How does a nanobody hold a surface where acidic side chains and lysines sit among tyrosines and valines? It has to pair charges, cover nonpolar patches and satisfy exposed backbone groups all at once. The site belongs to a DUF2116 family Zn-ribbon domain-containing protein from Bacteroidota. Every structure and binding outcome here is computed, and none has been measured.

Target sequence: MEKVCKECGDKFAGRSDAKFCSDQCRSSFNNKENGYQSSYVRKINAVLRRNRKILSDLNTAEGTEVTASELGRKGFDFEFFTTTYTTPKGEMYQYCYDQGYIEKEPDVFVLVSMEDYD

Starting nanobody: QVQLVESGGGLVQPGGSLRLSCAASGFTSSIYSMGWYRQAPGKQRELVARFYSNGNTYYADSVKGRFTISGDNAKNTVYLQMNSLKPEDTAVYYCNARELIRGRISTIEDYWGQGTQVTVSS

This is the structural model for those sequences.
């Protein structure tokens, strides 16, 4: 039966389940799809790792406080974190892996960490 | 049992001075900072000054040059010297202490005193 190759768009004769006109087109299609997914995942992982490093480098002493401008100048991205923790009193902490923060006053972020992830 | 013991409030004329003190006890970990907040009638509570265990300080713009915060880390005690007082400094002043609570997930705990009234009026 006549079919259209998913990679190159050429017509080819094949079984009803055939998606590609050749092994070369199938490999090319799969490589592009896998590369796209890997690139997106790598981008998100890079943002999360950068956020973690920024927090860790700034957290030089117990009770370190920073502003949003200080975080932003280092490239911190507030949209990305790995988890949150809300205390029984309703205070919410954001964590990038084992490095976290909480806004205790307007534009005052106190840096915290977890003990178990080293 | 965490306790904050405040002292030094009162009535003073414009241009006068007061010294507040606050001592904290009953903590299981270390206090990393202590500070003073104030709340005037009909207004939100605001940070006035904070003393950090590393010796760093913070002052609100409205009190810079007039107020001095100091502390004794060994005694978990903080002092606020308030000079050149103005009627707009009239408020209830609250001592605050911040403790880093270590655990699987570390958190910051705030503790508050009962407040002491400062009134600046002729």
């Amino acid at each position: 039966m006549e079919k259209v190759c998913k990679e190159c768009g050429d017509k080819f004769a094949g079984r009803s389940d055939a998606k590609f006109c050749s092994d070369q087109c199938r490999s090319s299609f799969n490589n592009k799809e896998n590369g796209y997914q890997s690139s997106y995942v790598r981008k998100i992982n890079a943002v999360l790792r950068r956020n973690r490093k920024i927090l860790s480098d700034l957290n030089t002493a117990e009770g370190t406080e920073v502003t949003a401008s200080e975080l932003g100048r280092k490239g911190f991205d507030f949209e990305f974190f790995t988890t949150t923790y809300t205390t029984p009193k309703g205070e919410m902490y954001q964590y990038c892996y084992d490095q976290g923060y909480i806004e205790k006053e307007p534009d005052v972020f106190v840096l915290v960490s977890m003990e178990d992830y080293d | 049992q965490v306790q904050l013991v405040e002292s030094g409030g009162g009535l003073v004329q414009p241009g006068g001075s007061l010294r507040l003190s606050c001592a904290a006890s009953g903590f299981t970990s270390s206090i990393y900072s202590m500070g003073w907040y104030r709340q005037a009638p009909g207004k939100q509570r605001e940070l006035v000054a904070r003393f950090y265990s590393n010796g760093n300080t913070y002052y609100a713009d409205s009190v810079k040059g007039r107020f001095t915060i100091s502390g004794d880390n060994a005694k978990n005690t903080v002092y606020l010297q308030m000079n050149s007082l103005k009627p707009e400094d009239t408020a209830v002043y609250y001592c605050n202490a911040r403790e880093l609570i270590r655990g699987r997930i570390s958190t910051i705990e705030d503790y508050w005193g009962q407040g002491t009234q400062v009134t600046v009026s002729s």

Numbering runs sequentially along each chain, not by an antibody scheme. Mutations are always in the binder, and target residues are marked as such. Each step modifies the current lead, initially the starting nanobody, and is compared with it.

Y32D + R104S + I108P is predicted to be very unfavorable for binding, and no reliable pose emerges. Y32 in CDR1 had rested against target E62 and G63, while the backbones of R104 and I108 in CDR3 bonded to target E115 and Y93. Aspartate may be repelled by the acidic surface, and proline lacks a backbone NH to donate.

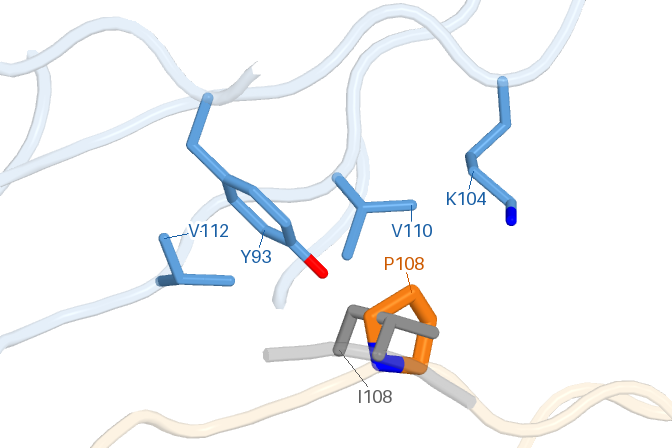
I108P near target Y93, K104, V110 and V112, with the old side chain gray, the new one orange and target residues blue. Only one of the repeated predictions is pictured each time, with dashes for its possible hydrogen bonds; the text counts only contacts that most of the models share.

The G103R + T107S + E109Y variant's predicted grip is far looser than before, and its placement is uncertain. In CDR3, G103 grazed target E115, T107 lay against target Y85 and Y93, and E109 paired with target K89. Tyrosine cannot keep that salt bridge, which may contribute.

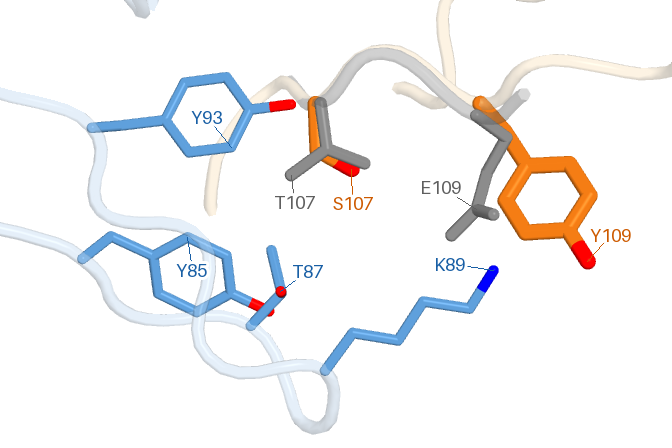
T107S and E109Y near target Y85, T87, K89 and Y93.

In the R50K + R104M + I105Y variant, the modelled bond with the target is stronger than in the current lead. R50 in CDR2 hardly reached the target, whereas K50 forms a salt bridge with target E65. M104 trades a backbone bond with target E115 for contact with target Y117. Y105 covers target Y85, Y95 and M114 as isoleucine did, an aromatic-rich patch that should suit a ring. The mutations share the credit, and this becomes the current lead.

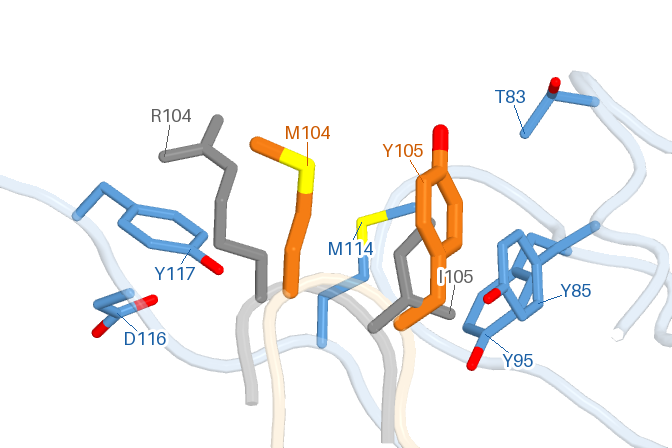
I105Y and R104M near target Y85, Y95, M114 and Y117.

As far as predicted binding goes, Y52Q + T107S + I108V is beneficial. Q52 in CDR2 keeps the hydrogen bond to target E65 without a ring. S107 retains only target Y93, and V108 keeps its backbone bond there but leaves target V112, which S106 now touches. Smaller side chains may let the loop settle, though the contacts do not clearly explain the gain. All three mutations are carried forward.

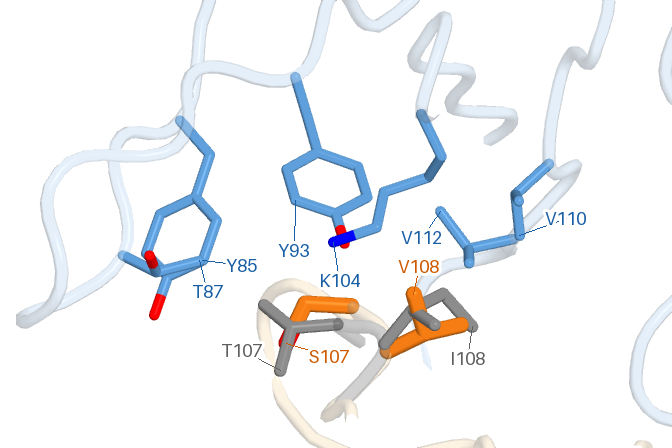
I108V and T107S near target Y85, Y93, V110 and V112.

The R98N + Y105N + E109L change is expected to hurt binding badly, leaving no dependable pose. R98 in CDR3 had bridged target E65 and E105, and E109 had paired with target K89. Neutral replacements cannot form those salt bridges, and asparagine is a poor substitute for the ring of Y105.

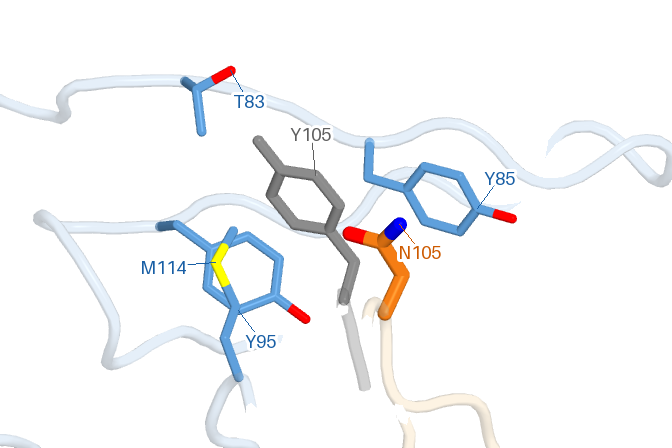
Y105N near target T83, Y85, Y95 and M114.

The binder is changed by Q52A + R102K + G103L, and severe impairment is predicted. K102 in CDR3 preserves arginine's pairing with target E62 and adds target E115. However, A52 cannot hydrogen-bond to target E65, and L103 loses glycine's backbone bond to target E115. The turn may need glycine's flexibility.

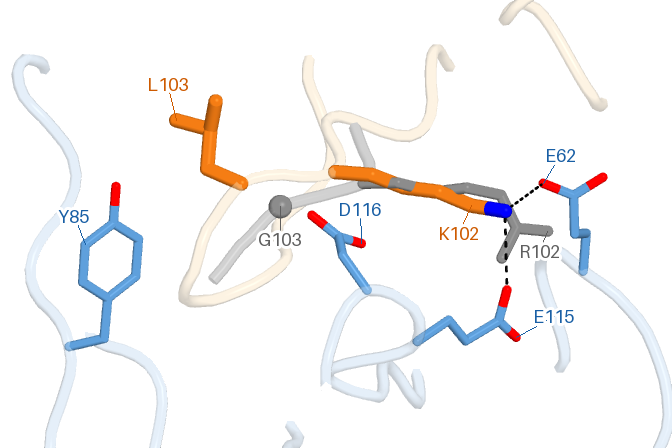
R102K and G103L near target E62, Y85 and E115.

K50G + S106F + V108I is computed to be strongly unfavorable. Glycine gives up the salt bridges from K50 to target E65 and E105. F106 reaches target M114 and Y117, and I108 touches target V112, but the pose shifts and Y32 leaves target E65. The added nonpolar contact does not seem to repay these losses.

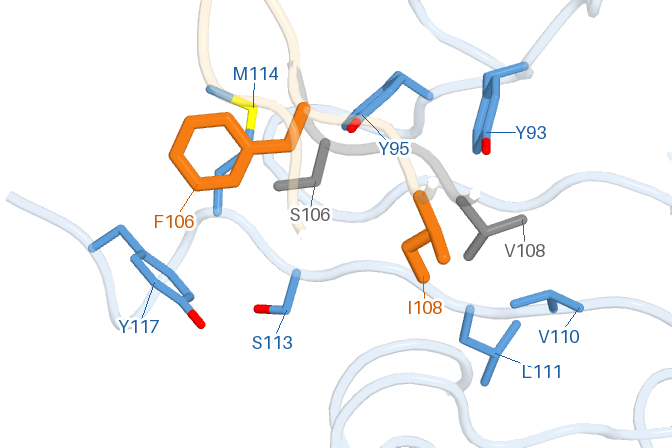
S106F and V108I near target Y93, Y95, M114 and Y117.

With Y32F + M104G + Y105K, the modelled grip is much looser. F32 still touches target E65 but lacks the hydroxyl that bonded to it. G104 gains a backbone bond to target E115, while K105 keeps only target Y85 from the patch that tyrosine covered. Either loss could matter.

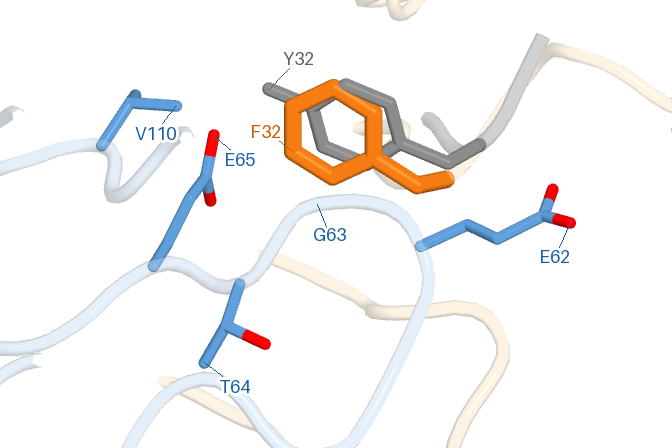
Y32F near target E62, G63, E65 and V110.

In Y32N + R98K + Y105G, the predicted bond is far weaker than in the current lead, with no trustworthy pose. Lysine keeps the charge of R98 but not the broad guanidinium group that spanned target E65 and E105. Both tyrosine rings also disappear, so lysine cannot be judged alone.

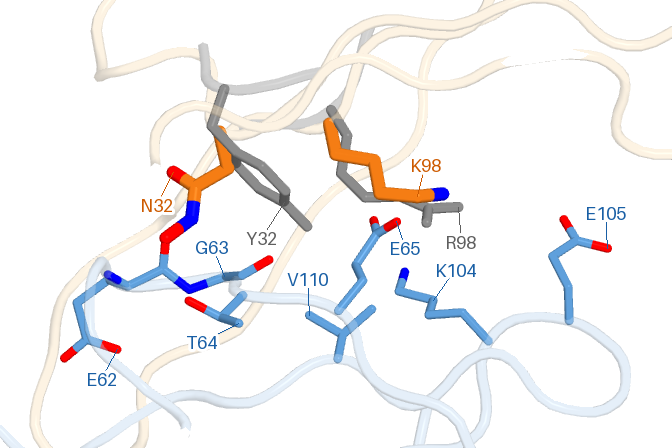
Y32N and R98K near target E62, E65, K104 and E105.

For predicted binding, S29G + R98Y + S107K is highly detrimental, and the complex cannot be placed with confidence. S29 in CDR1 only brushed target E62, and S107 lay against target Y93. Removing the charge of R98 from between the target's glutamates is a likely cause.

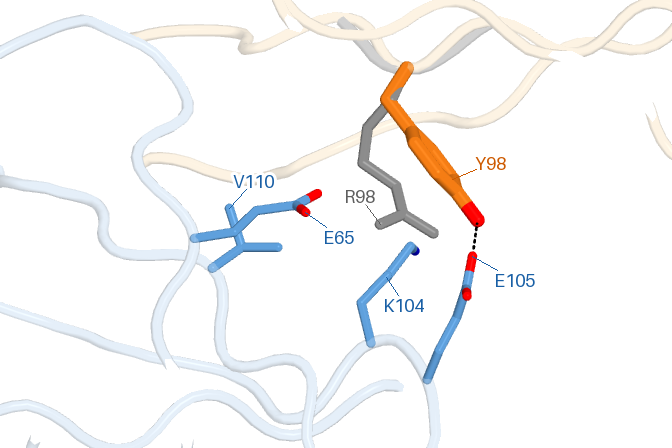
R98Y near target E65, K104, E105 and V110.

The R98W + L100I + D110W change hurts modelled binding greatly. In CDR3, I100 touches target E62 as leucine did, and both tryptophans find surface around target V110. Yet the salt bridges of R98 are gone, as is the one from D110 to target K104. Bulk appears to be a poor replacement for charge pairing here.

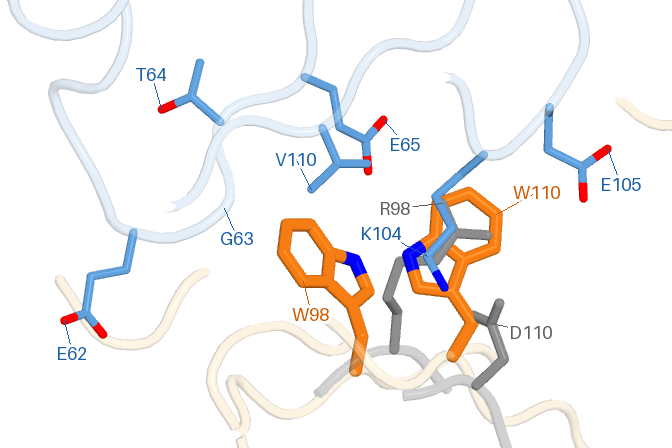
R98W and D110W near target E65, K104, E105 and V110.

After K50Y + S106V + D110Q, a large impairment is expected. V106 keeps the backbone bond to target Y95 but loses serine's bond to target S113. Y50 merely rests on target E65, and Q110 hydrogen-bonds to target E105 instead of pairing with target K104. Neutralizing both positions probably costs more than these contacts return.

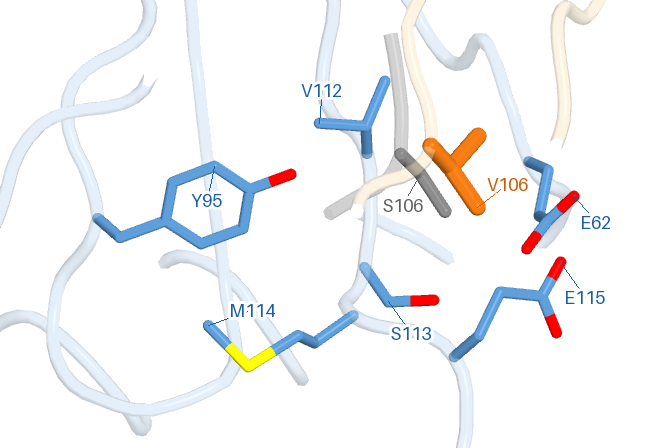
S106V near target Y95, V112, S113 and E115.

K50Y + V108L + D110Y is predicted to be very unfavorable. The salt bridges of K50 and D110 vanish, L108 moves from target V110 to V112, and the pose shifts. Framework R45 picks up target E105, apparently without making up the loss.

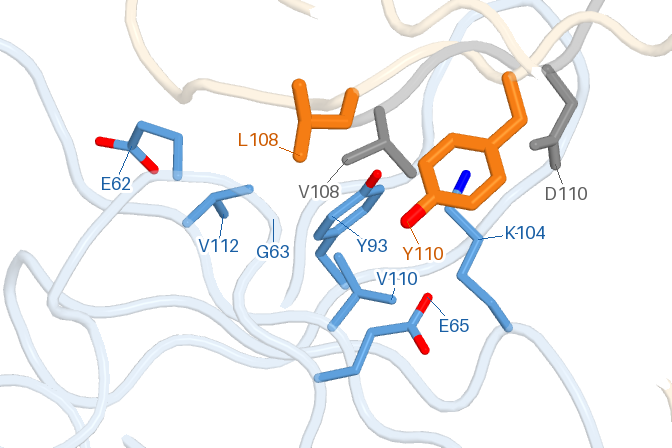
V108L and D110Y near target Y93, K104, V110 and V112.

The Y32N + E109D + D110R variant's computed grip is far looser, and its pose is unresolved. N32 gives up the ring beside target E65, D109 shortens the reach toward target K89, and R110 puts a positive charge where aspartate paired with target K104. Repulsion there is plausible.

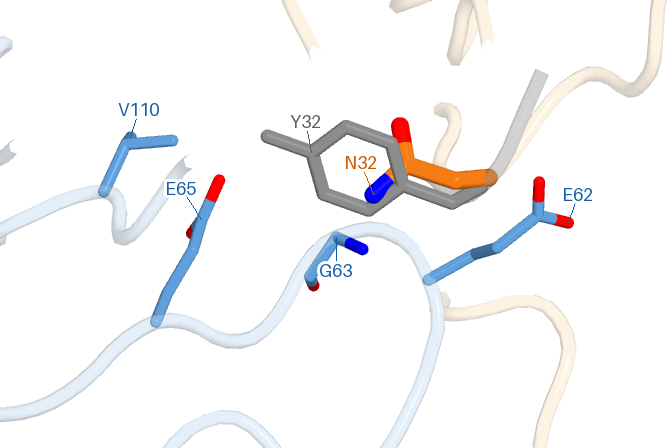
Y32N, with the variant laid onto the earlier design's pose, near target E62, G63, E65 and V110.

In Y32Q + Q52R + R102H, the bond is predicted to be much weaker than in the current lead. R52 gains a salt bridge to target E65, but Q32 loses that residue and K50 loses target E105. H102 contacts target E115 and gives up target E62. An extra positive charge may disturb an already well-paired cluster.

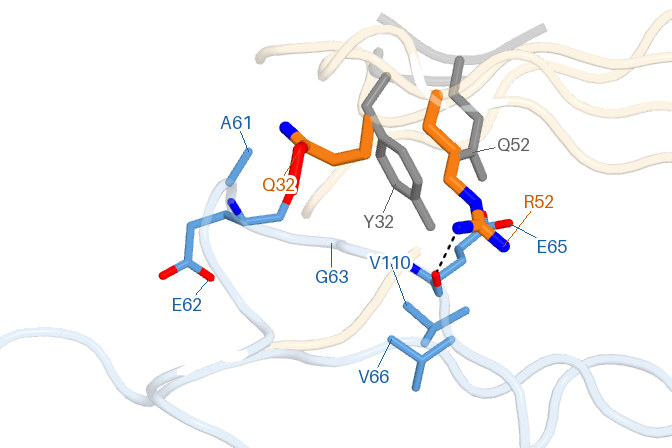
Y32Q and Q52R near target E62, G63 and E65.

As for modelled binding, Y32R + G103H + S106D is severely detrimental. R32 touches only target E62 and forms no salt bridge, so opposite charge alone seems insufficient. H103 loses the backbone bond to target E115, as leucine did. D106 keeps the bond to target Y95 but loses the one to target S113.

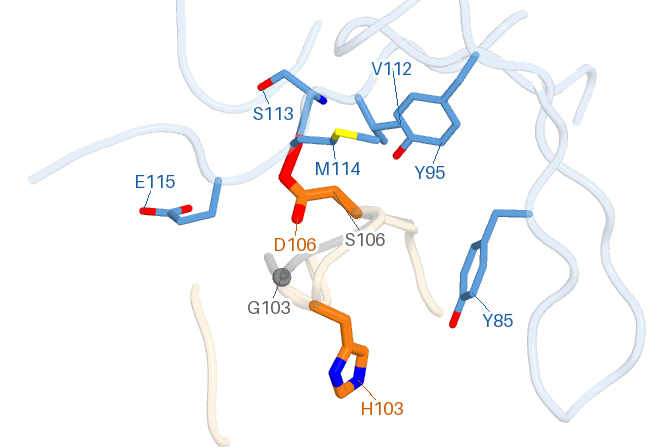
S106D and G103H near target Y85, Y95, S113 and E115.

The S33A + M104R + S106P change is predicted to help binding. Position 33 in CDR1 makes no steady contact either way. Where methionine only skimmed the target, the restored R104 bonds to the backbone of target E115 and D116 and lies against target Y117. P106 surrenders serine's hydrogen bonds but fits against target V112, S113 and M114, perhaps stiffening the loop. Y58 in CDR2 also gains contact with target V108. This becomes the current lead.

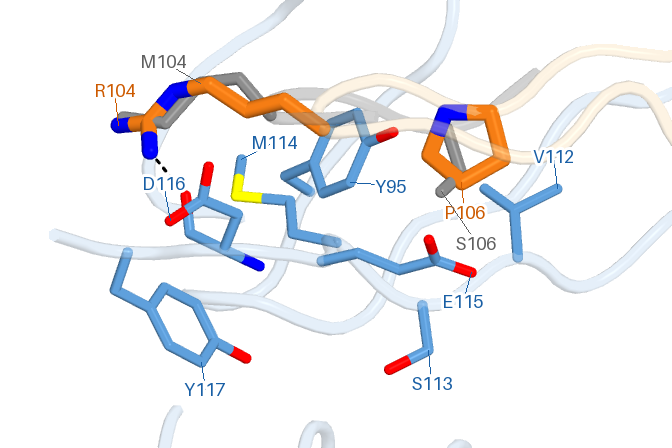
S106P and M104R near target V112, S113, M114, E115, D116 and Y117.

The binder is changed by Y58H + L100I + P106S, and a steep loss in predicted binding follows. H58 leaves target T67 and V108, and I100 slides from target E62 to G63. S106 regains its hydrogen bonds but loses proline's close fit, while R104 lets go of target D116. Shape may matter more here than the recovered bonds.

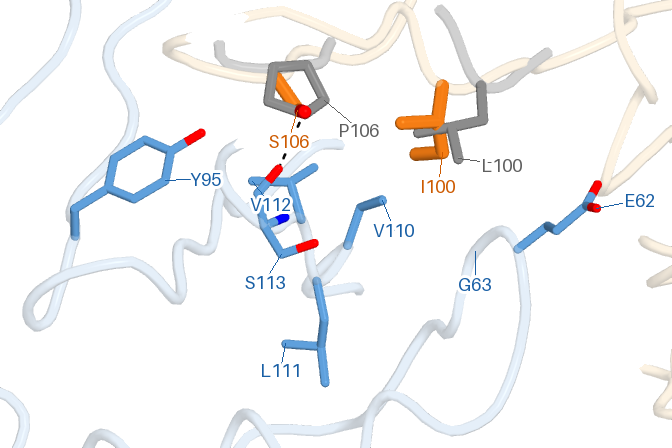
P106S and L100I near target E62, G63, Y95, V112 and S113.

The best design is therefore the lead produced by S33A + M104R + S106P. It is predicted to bind far better than the start, with a confidently modelled interface, and carries S33A + R50K + Y52Q + I105Y + S106P + T107S + I108V overall.

Final sequence: QVQLVESGGGLVQPGGSLRLSCAASGFTSSIYAMGWYRQAPGKQRELVAKFQSNGNTYYADSVKGRFTISGDNAKNTVYLQMNSLKPEDTAVYYCNARELIRGRYPSVEDYWGQGTQVTVSS

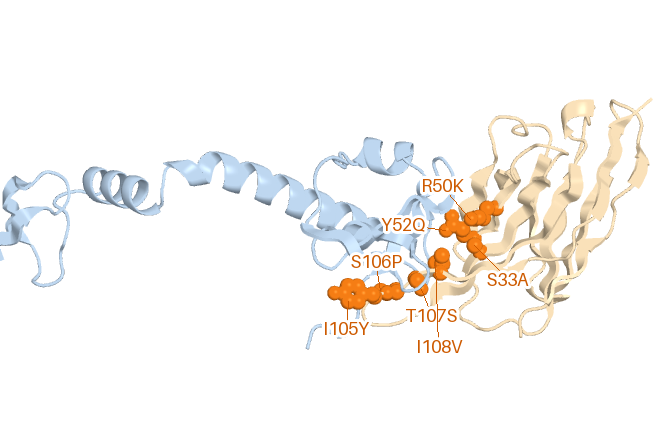
The final complex, with the target pale blue, the binder pale orange and side chains that differ from the start as orange spheres.

Because mutations always came in groups, the preferences at single positions are inferences. The predictions favor a binder that meets target E65 and E105 with the positive charges of K50 and R98, supported by hydrogen bonds from Y32, Y37 and Q52. Around these, R102 pairs with target E62 and E115, while acidic E109 and D110 answer target K89 and K104.

Along CDR3, they favor glycine at 103 and arginine at 104 beside the target's C-terminal backbone, a ring at 105 over target Y85, Y95 and M114, proline at 106, and compact residues at 107 and 108, the latter keeping its backbone bond to target Y93. They argue against replacing Y32, trading salt bridges for bulk, adding a side chain at 103, or putting small or charged residues at 105.